# Nanobody substitutions at the interface with a bacterial SH3 domain-containing protein

The target is an SH3 domain-containing protein from Alphaproteobacteria.

Target sequence: MRKFMIALLGASVLAGAAEAYDGEQFVVCKLNPLGDNFLALRSCGSTSCDVIRKLGPDTFVITMEPYATNGWREVIVQQSSQDWSYAGVKGWVYGKYICHVDLSE

Starting nanobody, numbered sequentially along the chain: QVQLQESGGGLVQPGGSLRLSCTASESILSMVILGWYRQISGKERELVARIKVRRNTKDYSDSVKGRFTITRDNTKNTVYLQMNSLKRGDTAVYYCNAVYRSGRVFYVIWGQGTQVTVSS

Structure prediction before any mutation:
């Protein structure tokens, strides 16, 4: 019996984060091709943090949490849209420049 | 630490079938991904099949679609690869793979591999 249960009434609902968030696929989007044309992958969730990789348009990532923190999202970089190894580089990106990939099956 | 043990490899003729098994030392219901990869001699390890555990969605490489089926038995903590219509090009070491999350880290785990040889 999986429990999450009965307590649903009271839990008020702590944002129920947390049951085994596997991550969701996003893709780098909304970059200006005439500008820098990349999204910085940073060592932490701030513009003051070091850039550890530059992500081009159409780079796929897996999010580590269901929501952003101060606009930043921790992600794992995918080698392709089919890379579900979870073995890629981790870092933080500004969430405005990643778009959810619709997983309609 | 989670451990994976494969079995079921062997020698088989073209057109034949094998079923690989992979038993985990902990519950497979707690995993993010269960999968099978293979390494053909002289090539990099490549995906064969995987299950995304939460939604029970399955993916297959194009080279095995329609011939291979990934399944699992949660009560035995075992994932299977049923391989039908085997071809010489399926000869490889097959590795079981799992991904699980603990805290903020996704851990990627491999079995030791089992040899499948398709030869007449």
């Amino acid at each position: 019996m999986r429990k999450f249960m009965i307590a649903l009434l009271g839990a008020s609902v702590l944002a129920g984060a947390a049951e085994a968030y596997d991550g969701e696929q996003f893709v780098v989007c909304k970059l200006n091709p005439l500008g820098d044309n990349f999204l910085a992958l940073r060592s932490c969730g701030s513009t003051s943090c070091d850039v550890i990789r530059k992500l081009g348009p159409d780079t796929f990532v897996i999010t580590m949490e269901p929501y952003a923190t101060n606009g930043w999202r921790e992600v794992i970089v995918q080698q392709s849209s089919q890379d579900w190894s979870y073995a890629g580089v981790k870092g933080w990106v500004y969430g405005k420049y990643i778009c959810h990939v619709d997983l309609s099956e | 630490q989670v451990q994976l043990q494969e079995s079921g490899g062997g020698l088989v003729q073209p057109g034949g079938s094998l079923r690989l098994s992979c038993t985990a030392s902990e519950s497979i219901l707690s995993m993010v991904i269960l999968g099978w990869y293979r390494q053909i001699s002289g090539k990099e390890r490549e995906l064969v099949a995987r299950i995304k555990v939460r939604r029970n969605t399955k993916d297959y490489s194009d080279s095995v679609k329609g011939r291979f089926t990934i399944t699992r038995d949660n009560t035995k903590n075992t994932v299977y690869l049923q391989m039908n219509s085997l071809k010489r090009g399926d000869t490889a070491v097959y590795y079981c793979n799992a991904v699980y999350r603990s805290g903020r880290v996704f851990y990627v785990i491999w079995g030791q591999g089992t040899q499948v040889t398709v030869s007449s």

All structures and effects on binding described here are computed, not measured.

## 1. K52W and R54D

The first candidate combines K52W and R54D in CDR2, and predicted affinity decreases sharply. In the starting nanobody, which remains the incumbent, K52 lies against target W84, while R54 hydrogen-bonds to the backbone of target A20 and forms a salt bridge with target D22. The candidate cannot be placed reliably on the target. An aspartate facing D22 would plausibly be repelled, but the bulky tryptophan may also contribute.

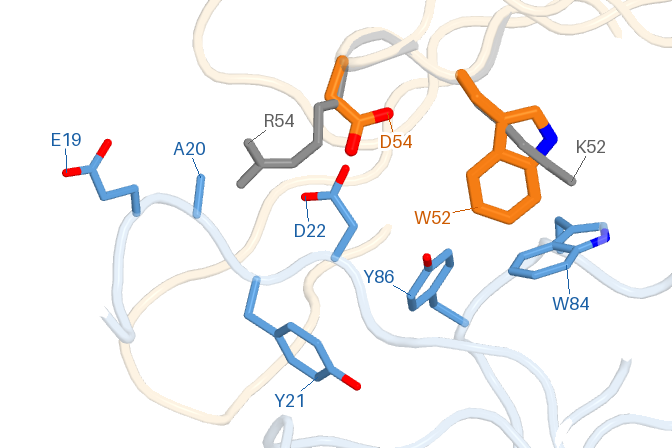
K52W and R54D overlaid on the incumbent's pose, with old side chains gray, new ones orange, and target residues, including A20, D22 and W84, blue. In every panel, a dashed line is a polar contact in that particular model; the description keeps to bonds found in a majority of the models.

## 2. F106V

With F106V in CDR3, computed binding goes down steeply. The incumbent's phenylalanine rests against target loop residues D22, M64 and Y86 and strand residue I76. No dependable complex emerges with valine, which is probably too short to span this largely hydrophobic patch.

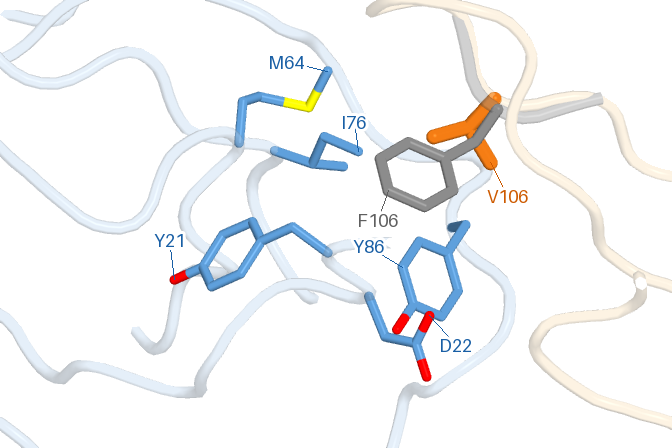
F106V overlaid on the incumbent's pose, beside target D22, M64, I76 and Y86.

## 3. V32M and F106W

Pairing V32M in CDR1 with F106W is expected to reduce affinity greatly. Both original residues contact target D22 and Y86, and the candidate's binding mode is uncertain. Enlarging two side chains on the same patch may crowd it, although neither can be blamed individually.

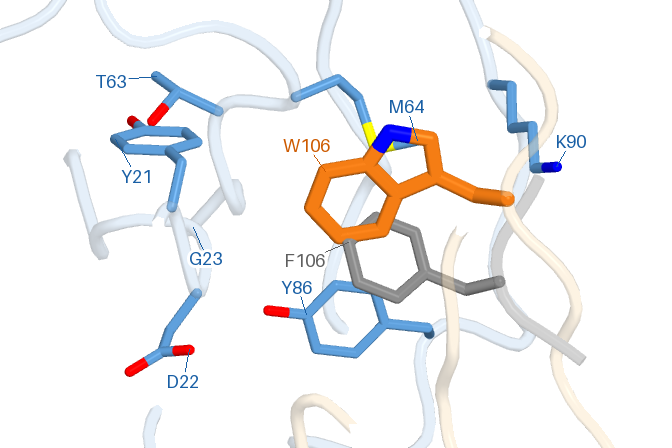
F106W near target D22, M64, Y86 and K90.

## 4. V105Y

The CDR3 substitution V105Y leaves predicted affinity about the same and is not kept. Valine only grazes target K90, and tyrosine merely brushes target M64 and K90, suggesting a peripheral position. Nanobody R104 also loses its salt bridge to target E65, without evident net cost.

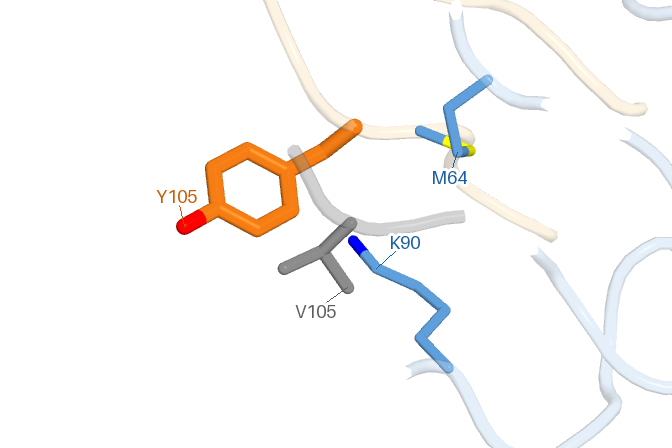
V105Y beside target M64 and K90.

## 5. R101K

Predicted affinity decreases greatly with R101K in CDR3. Arginine hydrogen-bonds to the backbones of target Y21 and M64 and forms a salt bridge with target E65, all in loops. Lysine retains the charge yet yields no trustworthy pose. The site thus appears to need the guanidinium group, whose spread-out donors can reach several acceptors at once.

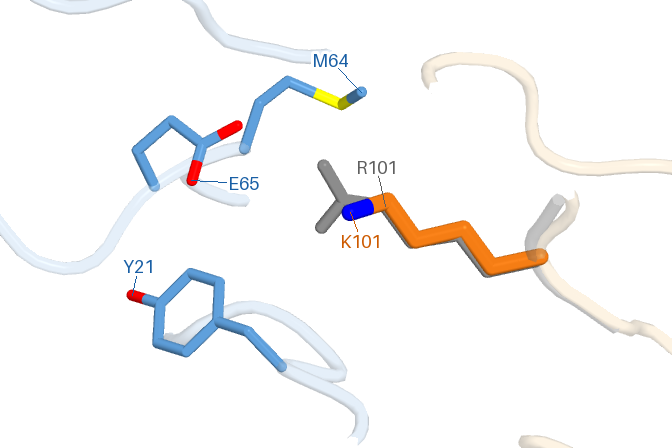
R101K overlaid on the incumbent's pose, with target Y21, M64 and E65.

## 6. V108F

V108F, further along CDR3, is expected to reduce affinity substantially. Valine sits against target Y86, whereas the phenylalanine candidate has no well-defined interface. There may be too little room here for another aromatic ring.

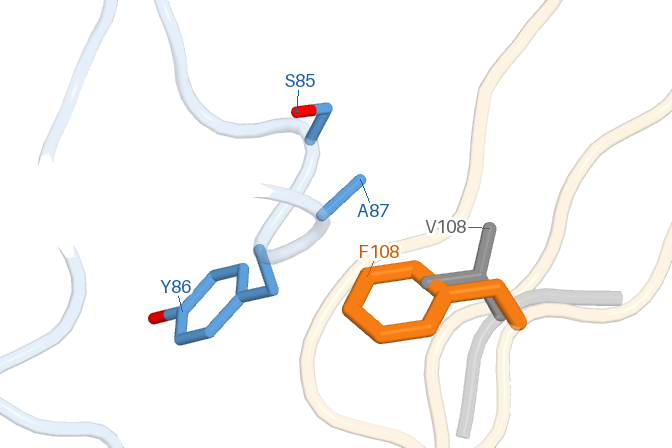
V108F overlaid on the incumbent's pose, near target S85, Y86 and A87.

## 7. R101L

Computed binding goes far down with R101L. Leucine's side chain can reproduce neither the hydrogen bonds to target Y21 and M64 nor the salt bridge to target E65, and no credible pose results. Together with R101K, this suggests that neither charge alone nor hydrophobic bulk replaces arginine.

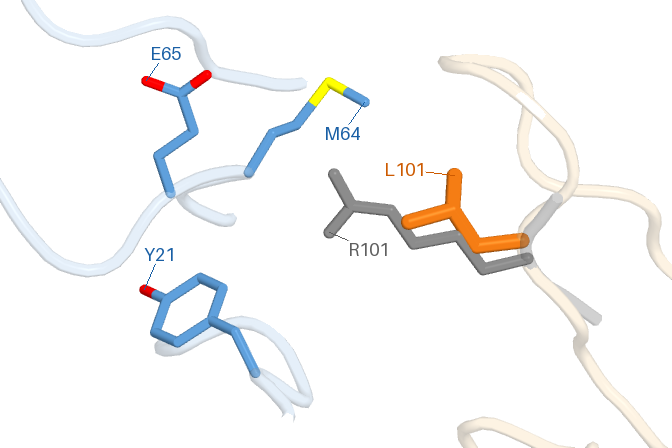
R101L with target Y21, M64 and E65.

## 8. I33F and F106L

When I33F in CDR1 accompanies F106L, predicted affinity decreases steeply. Both original side chains touch target Y86, and their replacements cannot be located with confidence. Leucine may cover the patch less well than a flat ring, or F33 may crowd Y86; the pair does not distinguish these explanations.

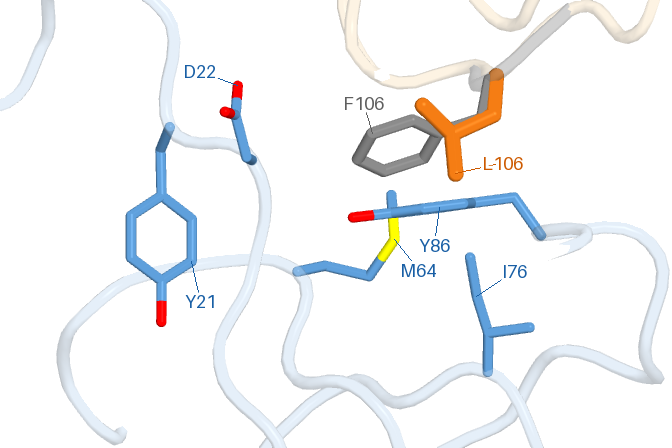
F106L overlaid on the incumbent's pose, among target D22, M64, I76 and Y86.

## 9. R54M and V108I

R54M with V108I is expected to reduce affinity severely. Methionine cannot form arginine's salt bridge with target D22, and isoleucine adds bulk where valine meets target Y86. Either could matter, and there is no reliable complex to inspect.

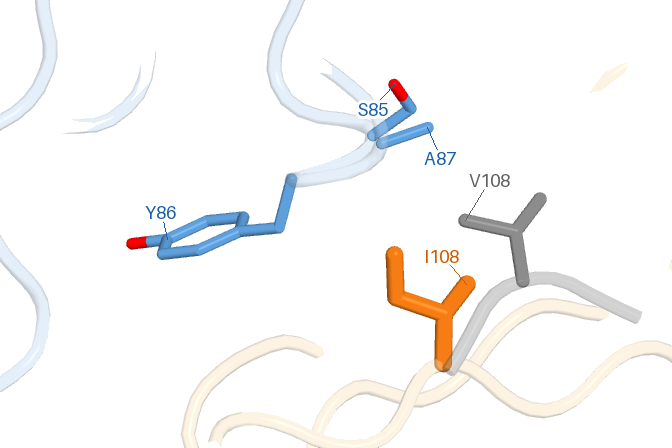
V108I beside target S85, Y86 and A87.

## 10. V99I

With V99I in CDR3, computed binding goes up, and this candidate becomes the incumbent. Isoleucine preserves valine's contact with target Y86 and also reaches target S85. The extra carbon probably fills space along this loop while retaining a branched, nonpolar shape.

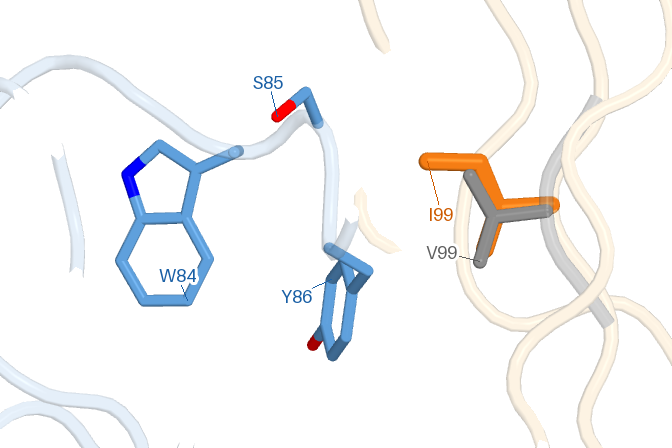
V99I beside target W84, S85 and Y86.

## 11. T57N and R104I

Combining T57N in CDR2 with R104I in CDR3 greatly decreases predicted affinity. In the incumbent, T57 contacts target E105, while R104 forms salt bridges with target E65 and E74 and hydrogen-bonds through its backbone to target K90. The candidate lacks a convincing pose. Removing the positive charge from that acidic pair is a likely cause, though it is not tested alone.

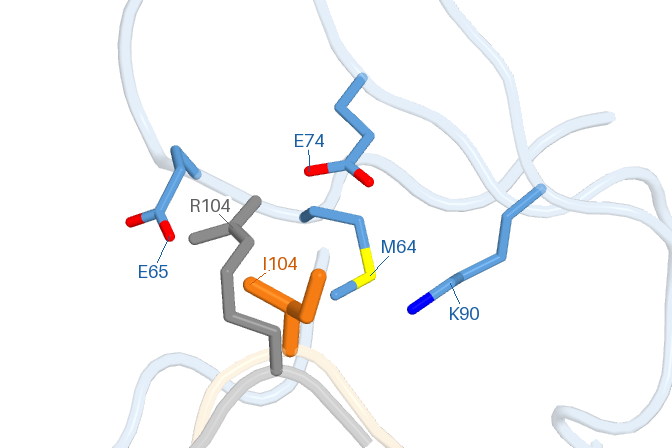
R104I overlaid on the incumbent's pose, with target E65, E74 and K90.

## 12. K52L

Computed binding goes down sharply with K52L. Lysine lies against target W84, and the leucine candidate cannot be positioned reliably. A long, flexible, cationic side chain may suit the indole ring better than a shorter, branched one, which would also fit the earlier result involving K52W.

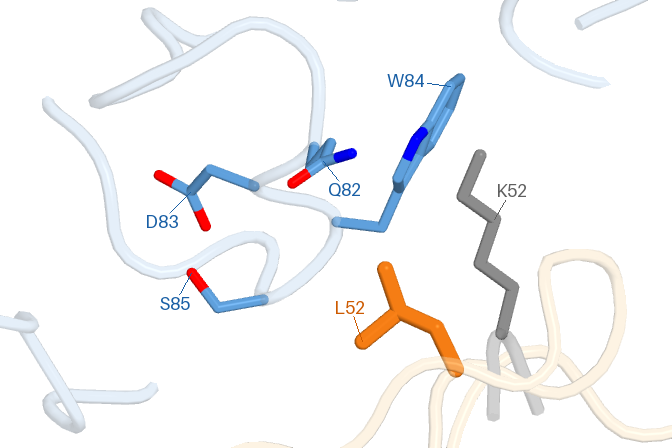
K52L near target Q82, D83, W84 and S85.

## 13. R101L and R104N

Together, R101L and R104N are expected to reduce affinity by a wide margin. Both arginines that engage the acidic target residues E65 and E74 are removed, and the binding mode becomes uncertain. Because R101L alone is already very costly, the result says little about asparagine at 104.

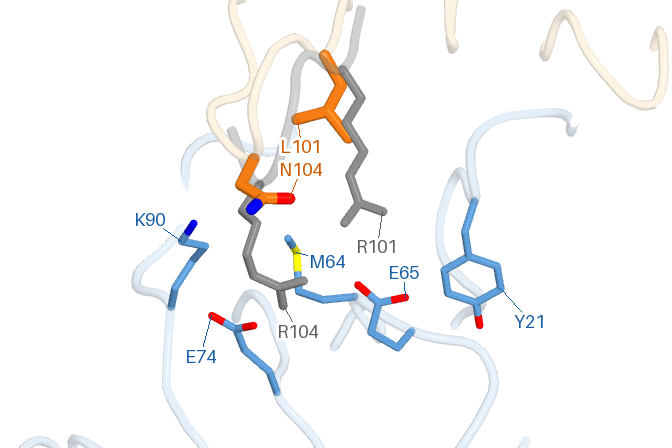
R101L and R104N overlaid on the incumbent's pose, with target Y21, M64, E65, E74 and K90.

## 14. R55K and T57I

Predicted affinity increases with the CDR2 pair R55K and T57I, and both are carried forward. R55 skims target E24 and S104, whereas K55 lightly touches target L103. Isoleucine gives up threonine's contact with target E105 and finds no stable partner. These contacts do not explain the gain.

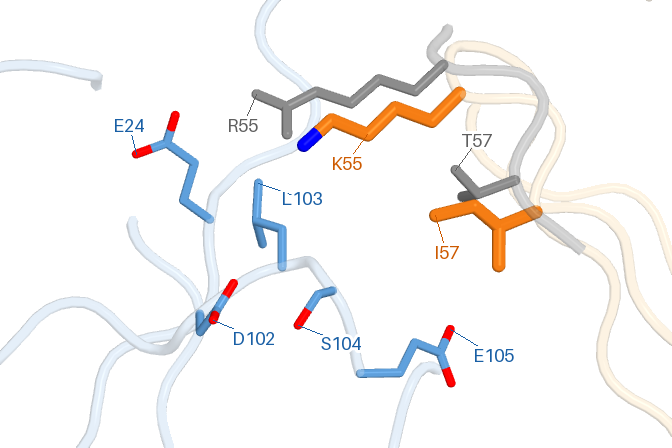
R55K and T57I near target E24, L103, S104 and E105.

## 15. R54N

R54N is expected to reduce affinity and is not retained. Arginine rests on target A20 and pairs with target D22, while the shorter, neutral asparagine scarcely reaches D22. This single substitution supports a role for the salt bridge, consistent with the candidates containing R54D and R54M.

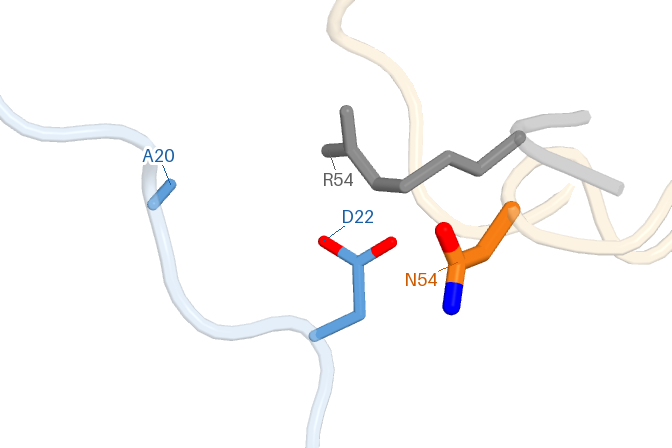
R54N beside target A20 and D22.

## 16. R50F and V108P

With R50F in CDR2 and V108P in CDR3, computed binding goes up, giving a new incumbent. Phenylalanine keeps arginine's contact with target W84 but loses its hydrogen bond to the backbone of target Q82. V108 by now only grazes target S85, and proline makes no persistent contact.

Elsewhere, nanobody D59 and the backbone of framework Y60 gain hydrogen bonds to target Q82, R104 regains its salt bridge to target E65, and I99 loses contact with target S85. Aromatic packing on W84 or a stiffer CDR3 could favor this rearrangement, but the two effects cannot be separated.

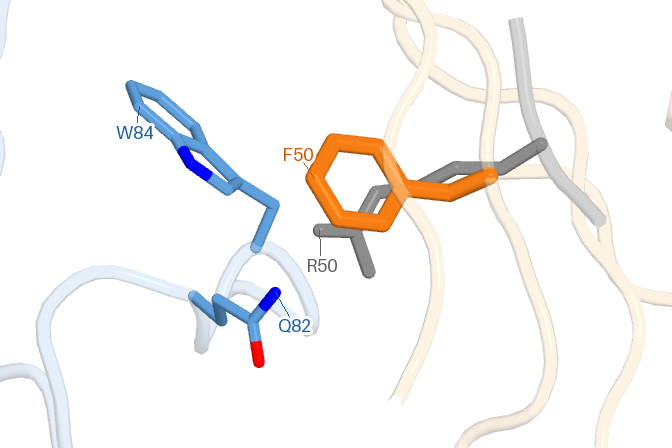
R50F with target Q82 and W84.

## 17. F50Y and R104Y

Introducing F50Y and R104Y decreases predicted affinity, so the incumbent stands. Y50 stays against target W84 and adds a hydrogen bond to it. Y104 contacts target M64 and E65 and hydrogen-bonds to the latter, but the salt bridges to target E65 and E74 and the backbone bond to target K90 disappear. The new neutral contacts probably fail to offset these losses, although a cost from F50Y is also possible.

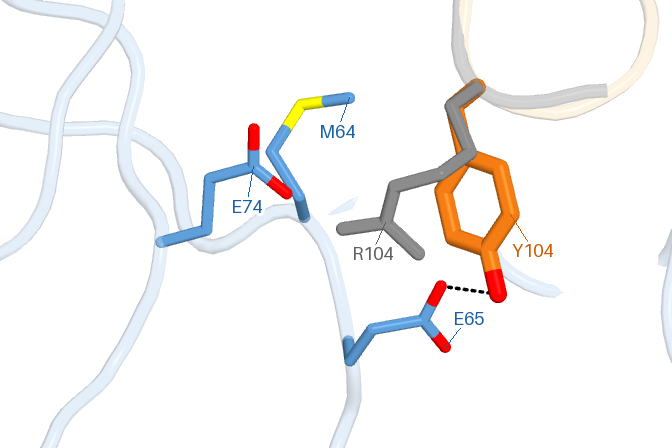
R104Y near target M64, E65 and E74.

## 18. V32A

V32A in CDR1 is expected to enhance affinity and is kept. Alanine still touches target D22 but no longer reaches target Y86. Meanwhile, nanobody I33 recovers its contact with Y86, and I99 returns to target S85. A smaller residue may let these side chains settle against the loop, a reading compatible with the earlier loss involving V32M.

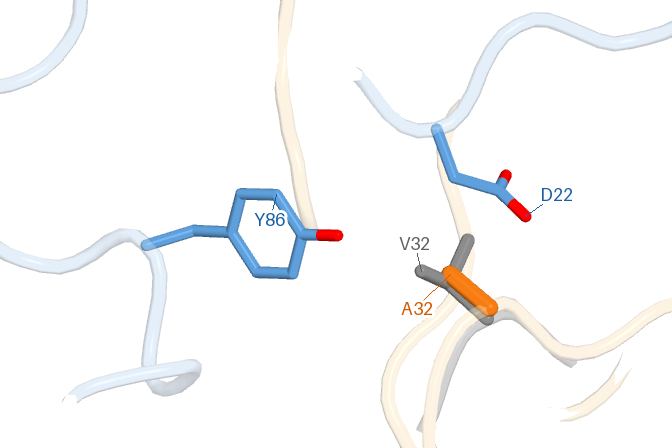
V32A beside target D22 and Y86.

## Final design and what the predictions favor

The best design carries V32A, R50F, R55K, T57I, V99I and V108P. Its interface is modelled with confidence, and its predicted affinity is far above that of the starting nanobody.

Final sequence: QVQLQESGGGLVQPGGSLRLSCTASESILSMAILGWYRQISGKERELVAFIKVRKNIKDYSDSVKGRFTITRDNTKNTVYLQMNSLKRGDTAVYYCNAIYRSGRVFYPIWGQGTQVTVSS

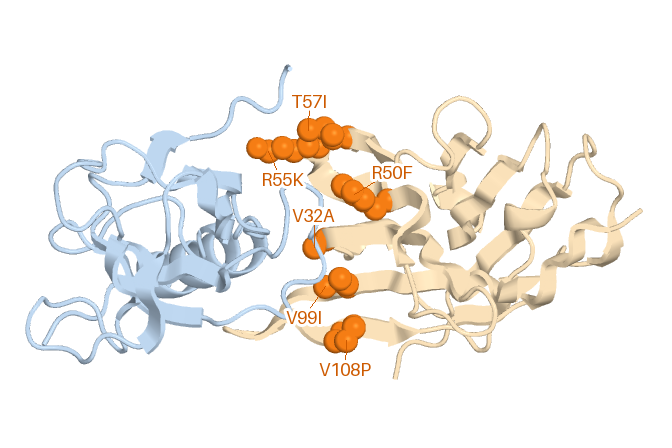
The final complex, with the target pale blue, the nanobody pale orange and side chains that differ from the start as orange spheres.

The predictions favor positive charges facing the target's acidic residues: nanobody R54 at target D22, R101 at target E65 and nearby backbone, and R104 at target E65 and E74. Single substitutions support arginine at 54 and 101, whereas the evidence at 104 comes only from pairs. In the final model, nanobody K55 also forms a salt bridge with target E24.

Around the target's Q82 to Y86 loop, the predictions favor closely fitted packing. Nanobody I33, F50 and K52 meet target W84, while I33, I99 and F106 surround target Y86, with F106 also covering target M64 and I76. Nanobody D59 and Y60 add hydrogen bonds to target Q82. The preferred size depends on position, with isoleucine favored over valine at 99 but alanine over valine at 32.

In the nanobody, the predictions argue against removing the arginines at 54, 101 and 104, exchanging R101 even for lysine, putting leucine at 52, replacing F106, or placing a large ring at 108.